# A nanobody against a DUF4143 domain

A phenylalanine, set between two isoleucines in a loop, is the landmark of this site on a DUF4143 domain-containing protein from Cyclonatronum. The binder is a nanobody, numbered sequentially along its chain rather than by an antibody scheme. Every structure and binding outcome here comes from computation, not experiment.

Target sequence: MKKATPSQKKVLSQLIFIESFNTLMSETGLQRGELRDDLIQLINADFIHVFEPATFRQVYAYDSDRLDLFCFRATSRGLAQR

Starting nanobody: QVQLQESGGGLVQAGGSLRLSCAASGSLSGLNAMGWYRQAPGKLRELVAAIISDGSTFYADSVKGRFTISRDNAKNTVYLQMNSLKAEDTAVYYCNAGFEHGGIPYQYWGQGTQVTVSS

Folding the sequences together gives this model.
């Protein structure tokens, strides 16, 4: 079972509710590249899901260099890692 | 179809205490977290505290040890006990309720209640 890193736990704590990429940068203090890399790993571990901002429908195909276009929320498995 | 009713804000001197309440009503199926955000003028909204349906909690570092979130499940009400208040706690505080229905993470916001801490 994959374990979240300390920075990933910070991100997960900010995703109890759905949040945008820009809000996550502000809340965590992570730089864009750090946040992007953490989000990619959290998505791959099924600790967070990706959502379209306008509809809140889950997205399964996205450009990993444009995560700034999406919103995120932790899964129950992700919240358990905090 | 969900209403959040906030109360308890106001003016208080530094070092003082306030207790915020947020009562949720309406169609509460799928409710899985409630919490408080705050926003000061010229700043981005920040998550202050949350309580999850499993009873676990979250606190922002800036409020740990001073604020306590609690829940009365019979009333679907969360409380934020705010002790040792500082000027930097001055903000509009918004209740937020998070849901999941059909895989969509709905959320609902209260109207906001002003907390002003004078020095």
């Amino acid at each position: 079972m994959k374990k979240a890193t300390p920075s990933q736990k910070k991100v997960l704590s900010q995703l109890i509710f759905i949040e945008s990429f820009n809000t996550l940068m502000s809340e965590t203090g992570l730089q864009r590249g750090e946040l992007r890399d953490d989000l990619i790993q959290l998505i791959n571990a099924d600790f967070i899901h990706v959502f379209e901002p306008a509809t809140f429908r889950q997205v399964y195909a996205y450009d990993s260099d444009r995560l700034d276009l999406f919103c995120f929320r932790a899964t129950s498995r992700g919240l358990a890692q905090r | 179809q969900v209403q959040l009713q906030e109360s308890g804000g106001g003016l208080v001197q530094a070092g003082g205490s306030l207790r915020l309440s947020c009562a949720a009503s309406g169609s509460l199926s799928g409710l899985n977290a409630m919490g408080w955000y705050r926003q000061a003028p010229g700043k981005l909204r920040e998550l202050v505290a949350a309580i999850i349906s499993d009873g676990s909690t979250f606190y922002a570092d800036s409020v740990k040890g001073r604020f306590t979130i609690s829940r009365d499940n019979a009333k679907n009400t969360v409380y934020l006990q705010m002790n040792s208040l500082k000027a930097e706690d001055t903000a509009v505080y918004y209740c937020n309720a998070g849901f999941e229905h059909g895989g969509i993470p709905y959320q609902y916001w209260g109207q906001g209640t002003q907390v002003t801490v004078s020095s």

The phenylalanine is the target's F17, and the binder's A33, Y37, L47, A50 and N96 gather around it. CDR2 lies near the target's I16 and R82, while CDR3 reaches its F51 and R73. Each step makes substitutions in the binder and is compared with the reference, the best design so far.

## CDR2 and its neighbors

Do N32D, I52S and F58M strengthen binding to the target? No, predicted binding gets much weaker. In the reference, N32 hydrogen-bonds to the target's R73, while I52 and F58 both rest on its I16. The variant has no reliable pose, so lost hydrophobic cover over I16 is only a possible cause.

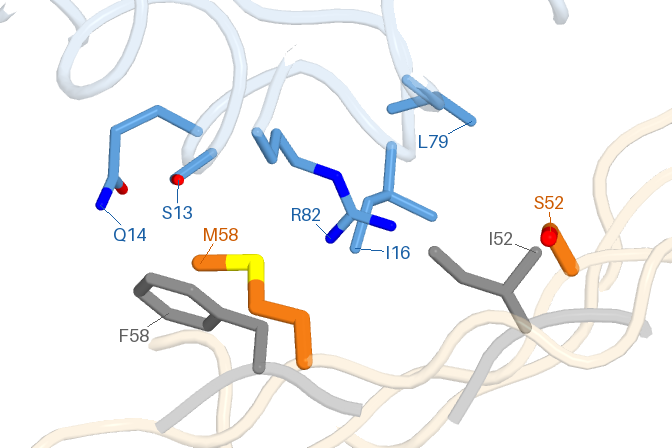
F58M and I52S near the target's S13, I16 and L79, with old side chains gray, new ones orange and target residues blue. The close-ups each come from a single predicted structure, whose polar contacts are dashed; the text counts only contacts that most of the models share.

If I introduce F58W, N96E and P105G, does binding go down? Yes, it is predicted to drop. W58 keeps the target's I16 but loses S13. G105 trades proline's contacts with the target's I18, F51 and R73 for a backbone hydrogen bond to F56. E96 puts a charge against the target's F17, probably a poor match, and a new salt bridge from the binder's E100 to R73 does not rescue the design.

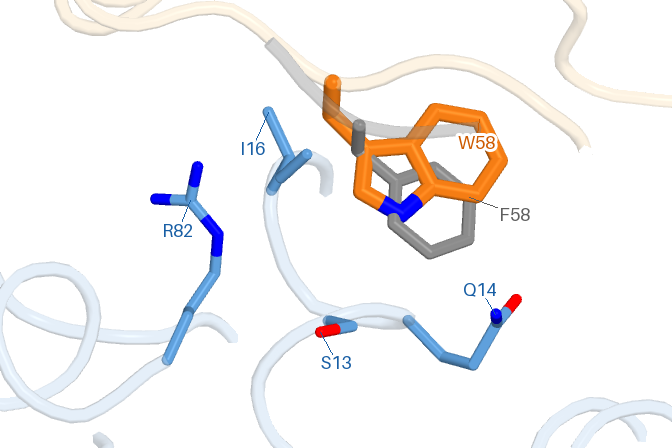
F58W beside the target's S13, Q14 and I16.

## CDR3 along the target's strands

Could T57L, I104T and P105N give the binder a tighter hold? No, the modelled hold is looser. N105 adds hydrogen bonds to the target's R73 and F56 but leaves I18, and T104 still meets F56. L57 loses threonine's backbone hydrogen bond to the target's R82. The new polar contacts apparently do not repay these losses.

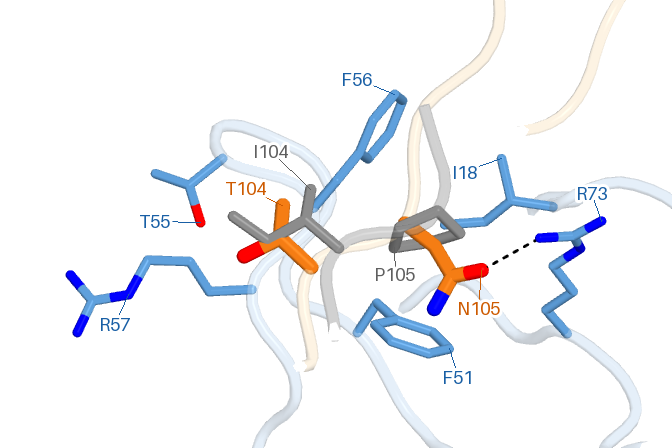
P105N and I104T near the target's I18, F51, F56 and R73.

Is binding better after N96S, G103Y and I104V, or not? It is predicted to be worse. S96 still meets the target's F17, but Y103 finds no lasting partner and V104 loses the target's F56. CDR3 seems to rearrange: its H101, Y106 and Q107 gain contacts as P105 leaves the target's I18 and F51.

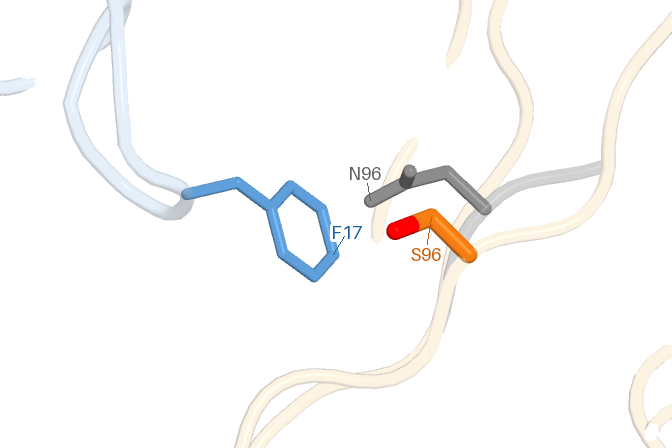
N96S beside the target's F17.

Do M34F, F99D and I104M strengthen binding? No, computed binding falls sharply. Aspartate might seem a natural partner for the target's R73, yet D99 only grazes it and loses the backbone hydrogen bond F99 made. M104 keeps only a faint touch on the target's F56. F34, like the methionine, hardly reaches the target's F17, and the binder's A50 loses that ring.

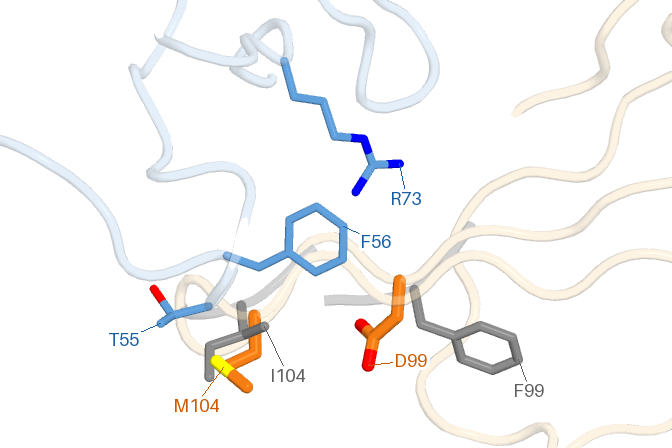
I104M and F99D near the target's T55, F56 and R73.

## Around the target's F17 and I16

With M34Q, I52Q and G103V, does binding go down? Yes, the predicted drop is large. No dependable pose emerges. Of the replaced residues, only I52 has substantial contacts, with the target's I16 and L79, and a polar glutamine may suit that greasy surface poorly.

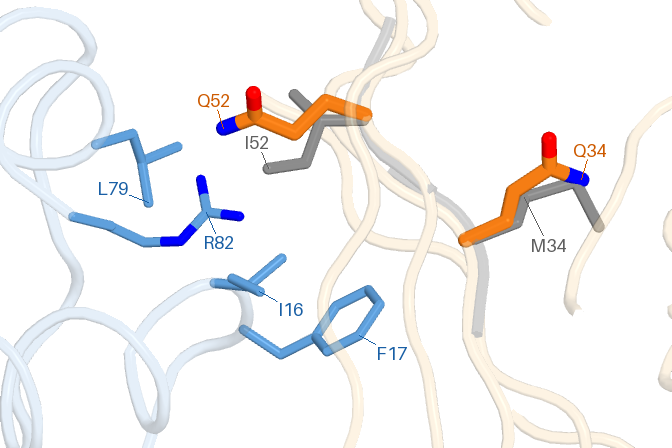
I52Q and M34Q, laid onto the reference pose, near the target's I16, F17 and L79.

Could A33L, G98T and F99I tighten the hold? No, it is expected to be far looser, and the model cannot place the binder with confidence. In the reference, A33 sits against the target's F17 and G98 skims F17 and R73. Larger side chains may crowd this space, though F99I also alters a residue whose backbone bonds to R73.

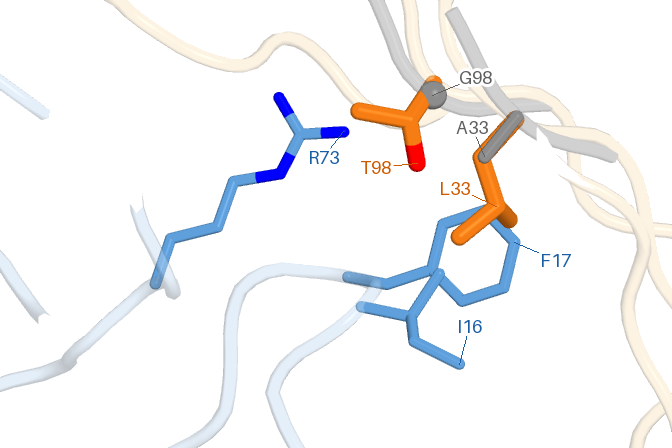
A33L and G98T, laid onto the reference pose, near the target's I16, F17 and R73.

Is binding better after A33P, F58Y and N96T? Not better; the prediction is about unchanged. P33 touches the target's I16 as well as F17, T96 stays on F17, and Y58 keeps the ring's contacts while adding a hydrogen bond to the target's Q14. The binder's N32 and F99 lose their bonds to R73, so gains and losses may cancel. The starting design remains the reference.

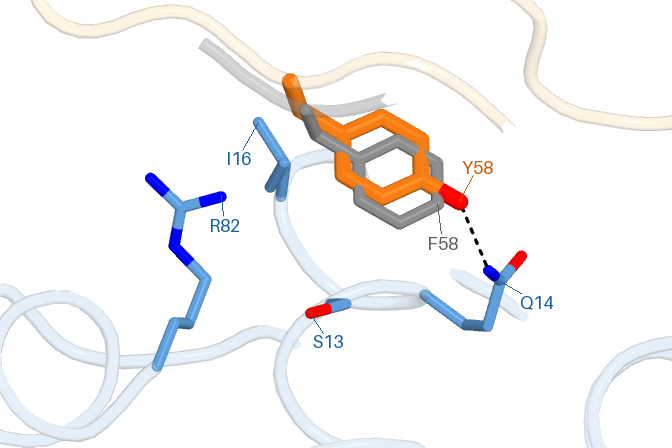
F58Y beside the target's S13, Q14 and I16.

Do G35A, A50R and F58Y strengthen binding? No, predicted binding is much weaker, with no trustworthy pose. Y58 was tolerated in the previous step, which points toward the other substitutions. A50 fits against the target's I16 and F17, where a long, charged arginine probably has little room, and G35 also borders F17.

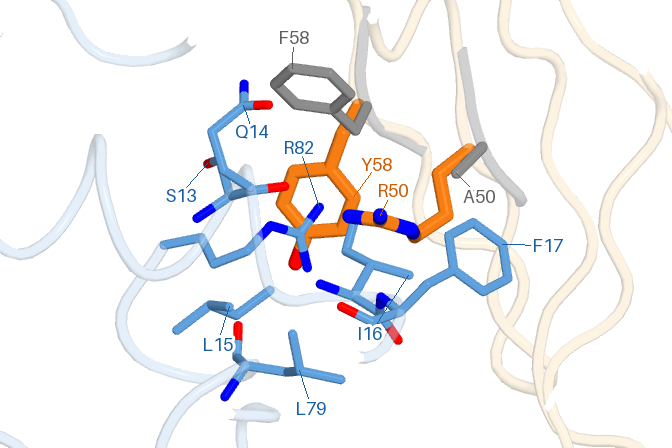
A50R and F58Y, laid onto the reference pose, near the target's S13, I16 and F17.

If I introduce I52W, N96Y and Q107M, does binding go down? Yes, steeply, according to the model. Large rings replace side chains already touching the target's I16 and F17, while Q107 has only marginal contacts to lose. Overcrowding is plausible, but there is no settled pose to confirm it.

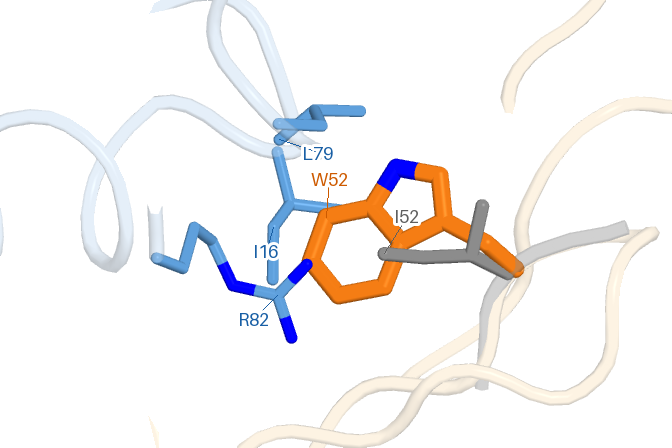
I52W, laid onto the reference pose, near the target's I16, L79 and R82.

Could A33I, F99E and I104Y give a tighter hold? No, the computed hold is far looser, and the binder's placement is uncertain. The substitutions disturb residues that meet the target's F17, R73 and F56, respectively. Like leucine, isoleucine may be too bulky at position 33, where the compact proline was tolerated.

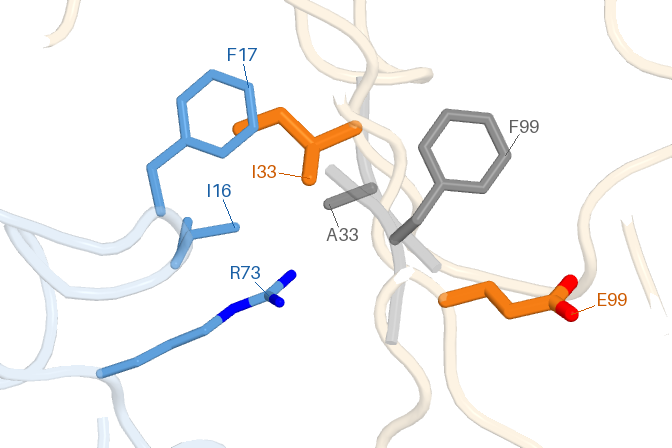
A33I and F99E near the target's I16, F17 and R73.

## The rim and core of the site

Is binding better after S56R, G98T and G103M, or not? It is predicted to be much worse, without a credible pose. The original residues make only glancing contacts, so lost contacts explain little. R56 may be repelled by the target's R82, and replacing the glycines may restrict the shape of CDR3.

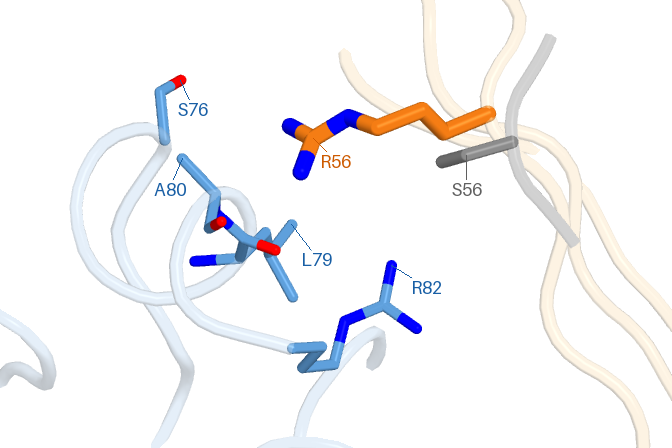
S56R near the target's S76, L79 and R82.

Do M34I, N96V and E100D strengthen binding? Yes, predicted binding is stronger. V96 replaces a polar amide with a hydrophobic surface against the target's F17. D100 forms a salt bridge with the target's R73, which the longer glutamate only brushed, while I34 stays peripheral. The binder's Q107 gains contact with F17 and a hydrogen bond to the target's I18 backbone, though N32 lets go of R73. The credit cannot be divided, and all three substitutions enter the new reference.

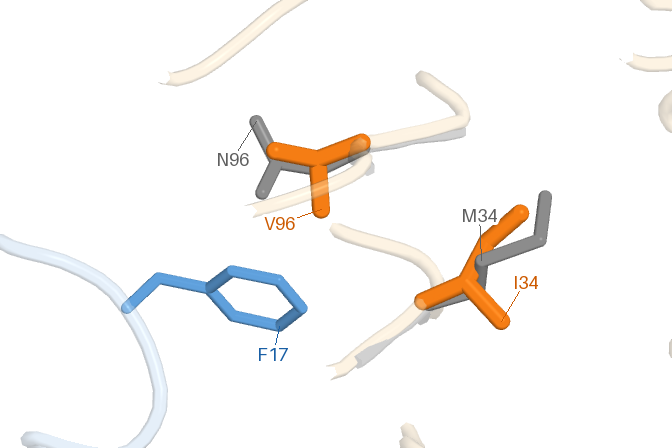
N96V and M34I beside the target's F17.

If I add I34V, G35D and G98S, does binding go down? Yes, the model predicts a large drop and finds no convincing pose. All three positions lie at the edge of the target's F17. The glycines may be needed for space or backbone shape, since every variant replacing either one fares badly.

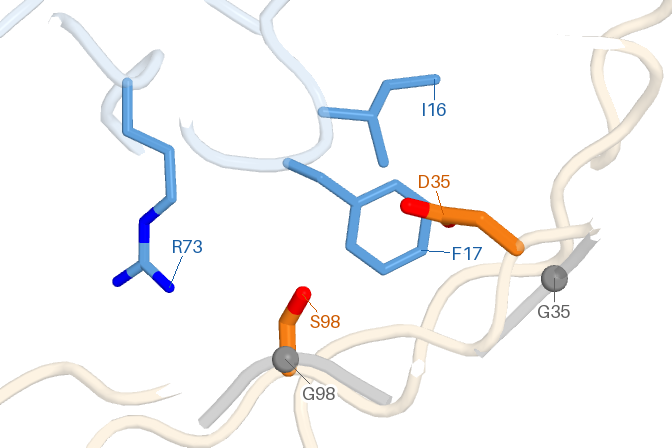
G98S and G35D, laid onto the reference pose, near the target's I16, F17 and R73.

Could A33I, P105V and Q107V tighten the hold? No, the predicted hold is much looser. V105 keeps proline's contacts and adds a backbone bond to the target's F56, but V107 loses F17 and the hydrogen bond to I18. I33 reaches the target's I16 as well as F17, while the binder's A50 loses both and I52 loses I16. The extra bulk may be wedging CDR2 away.

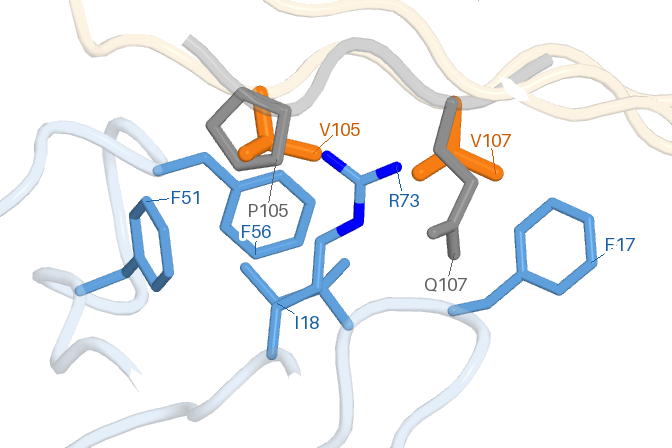
P105V and Q107V near the target's F17, I18, F51, F56 and R73.

Is binding better after I34L, V96I and P105L, or not? Better, by prediction. I96 offers the target's F17 a slightly larger hydrophobic side chain, and L34 remains marginal. L105 keeps the target's F51 and R73, exchanging I18 and F56 for H49 and T75. The binder's N32 now hydrogen-bonds to R73 and S76, though D100 loses its salt bridge and Q107 leaves F17. Better packing may outweigh those losses, and this variant becomes the reference.

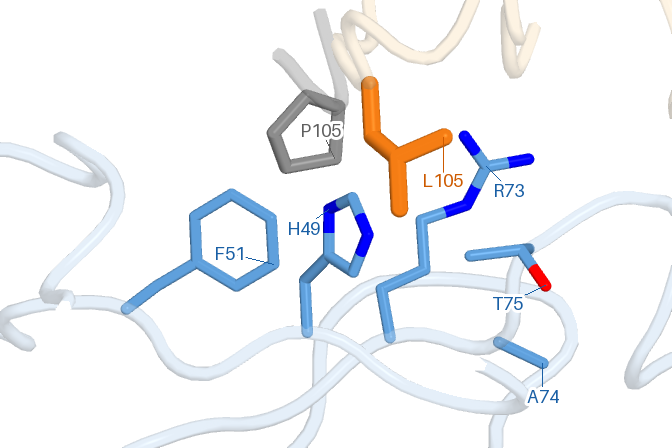
P105L, with the old binder laid onto the new pose, near the target's H49, F51, R73 and T75.

Do I52R, S56G and F58M strengthen binding? No, modelled binding gets far weaker. R52 leaves the target's I16 and R82 for L79, and M58 keeps I16 but loses S13 and Q14. G56 lacks serine's hydrogen bond to R82, and the binder's T57 loses its backbone bond there too. CDR2 appears to lose its footing, perhaps partly because the two arginines repel.

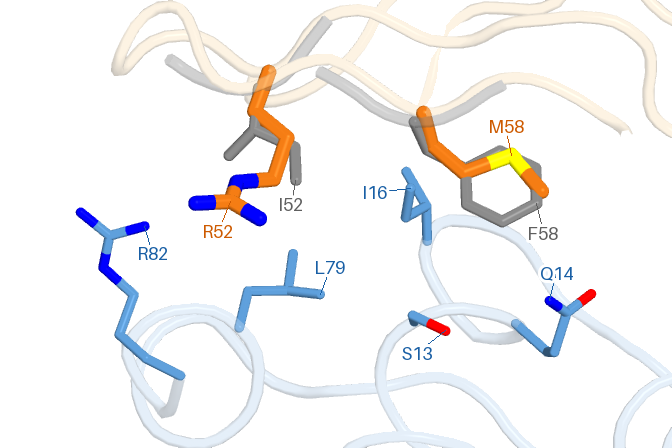
F58M and I52R near the target's S13, Q14, I16, L79 and R82.

## What the predictions favor

The best design carries M34L, N96I, E100D and P105L. It is predicted to bind better than the start, with a confidently modelled interface.

Final nanobody: QVQLQESGGGLVQAGGSLRLSCAASGSLSGLNALGWYRQAPGKLRELVAAIISDGSTFYADSVKGRFTISRDNAKNTVYLQMNSLKAEDTAVYYCIAGFDHGGILYQYWGQGTQVTVSS

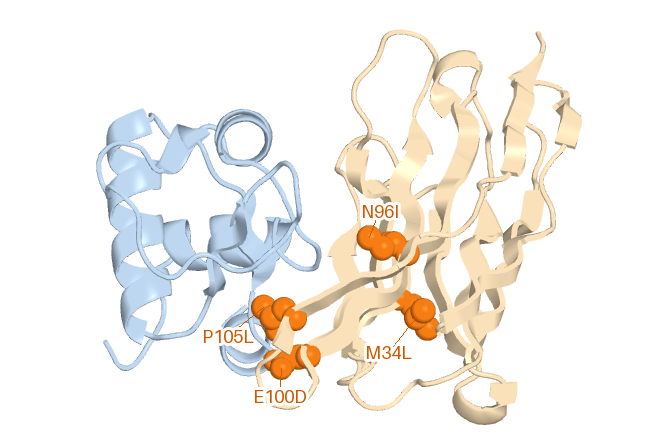
The final complex, with the target pale blue, the binder pale orange and side chains that differ from the start as orange spheres.

Because substitutions come in groups, the preferences at each position are inferences. Around the target's F17, the predictions favor valine or isoleucine at binder position 96, compact residues at 33 and 50, and glycine at 35 and 98, alongside the untested Y37 and L47. For the target's I16, they favor I52 and a phenylalanine, or possibly tyrosine, at 58, with S56 and the T57 backbone bonding to R82.

Across the site, they favor the binder's L105 against the target's H49, F51, R73 and T75. Polar contacts complete the interface: the binder's N32 and F99 backbone bond to R73, D100 to S76, and Q107 to the I18 backbone. The predictions argue against bulk or charge crowded around F17, against replacing I52 or F99, and against giving up close packing merely to add a hydrogen bond.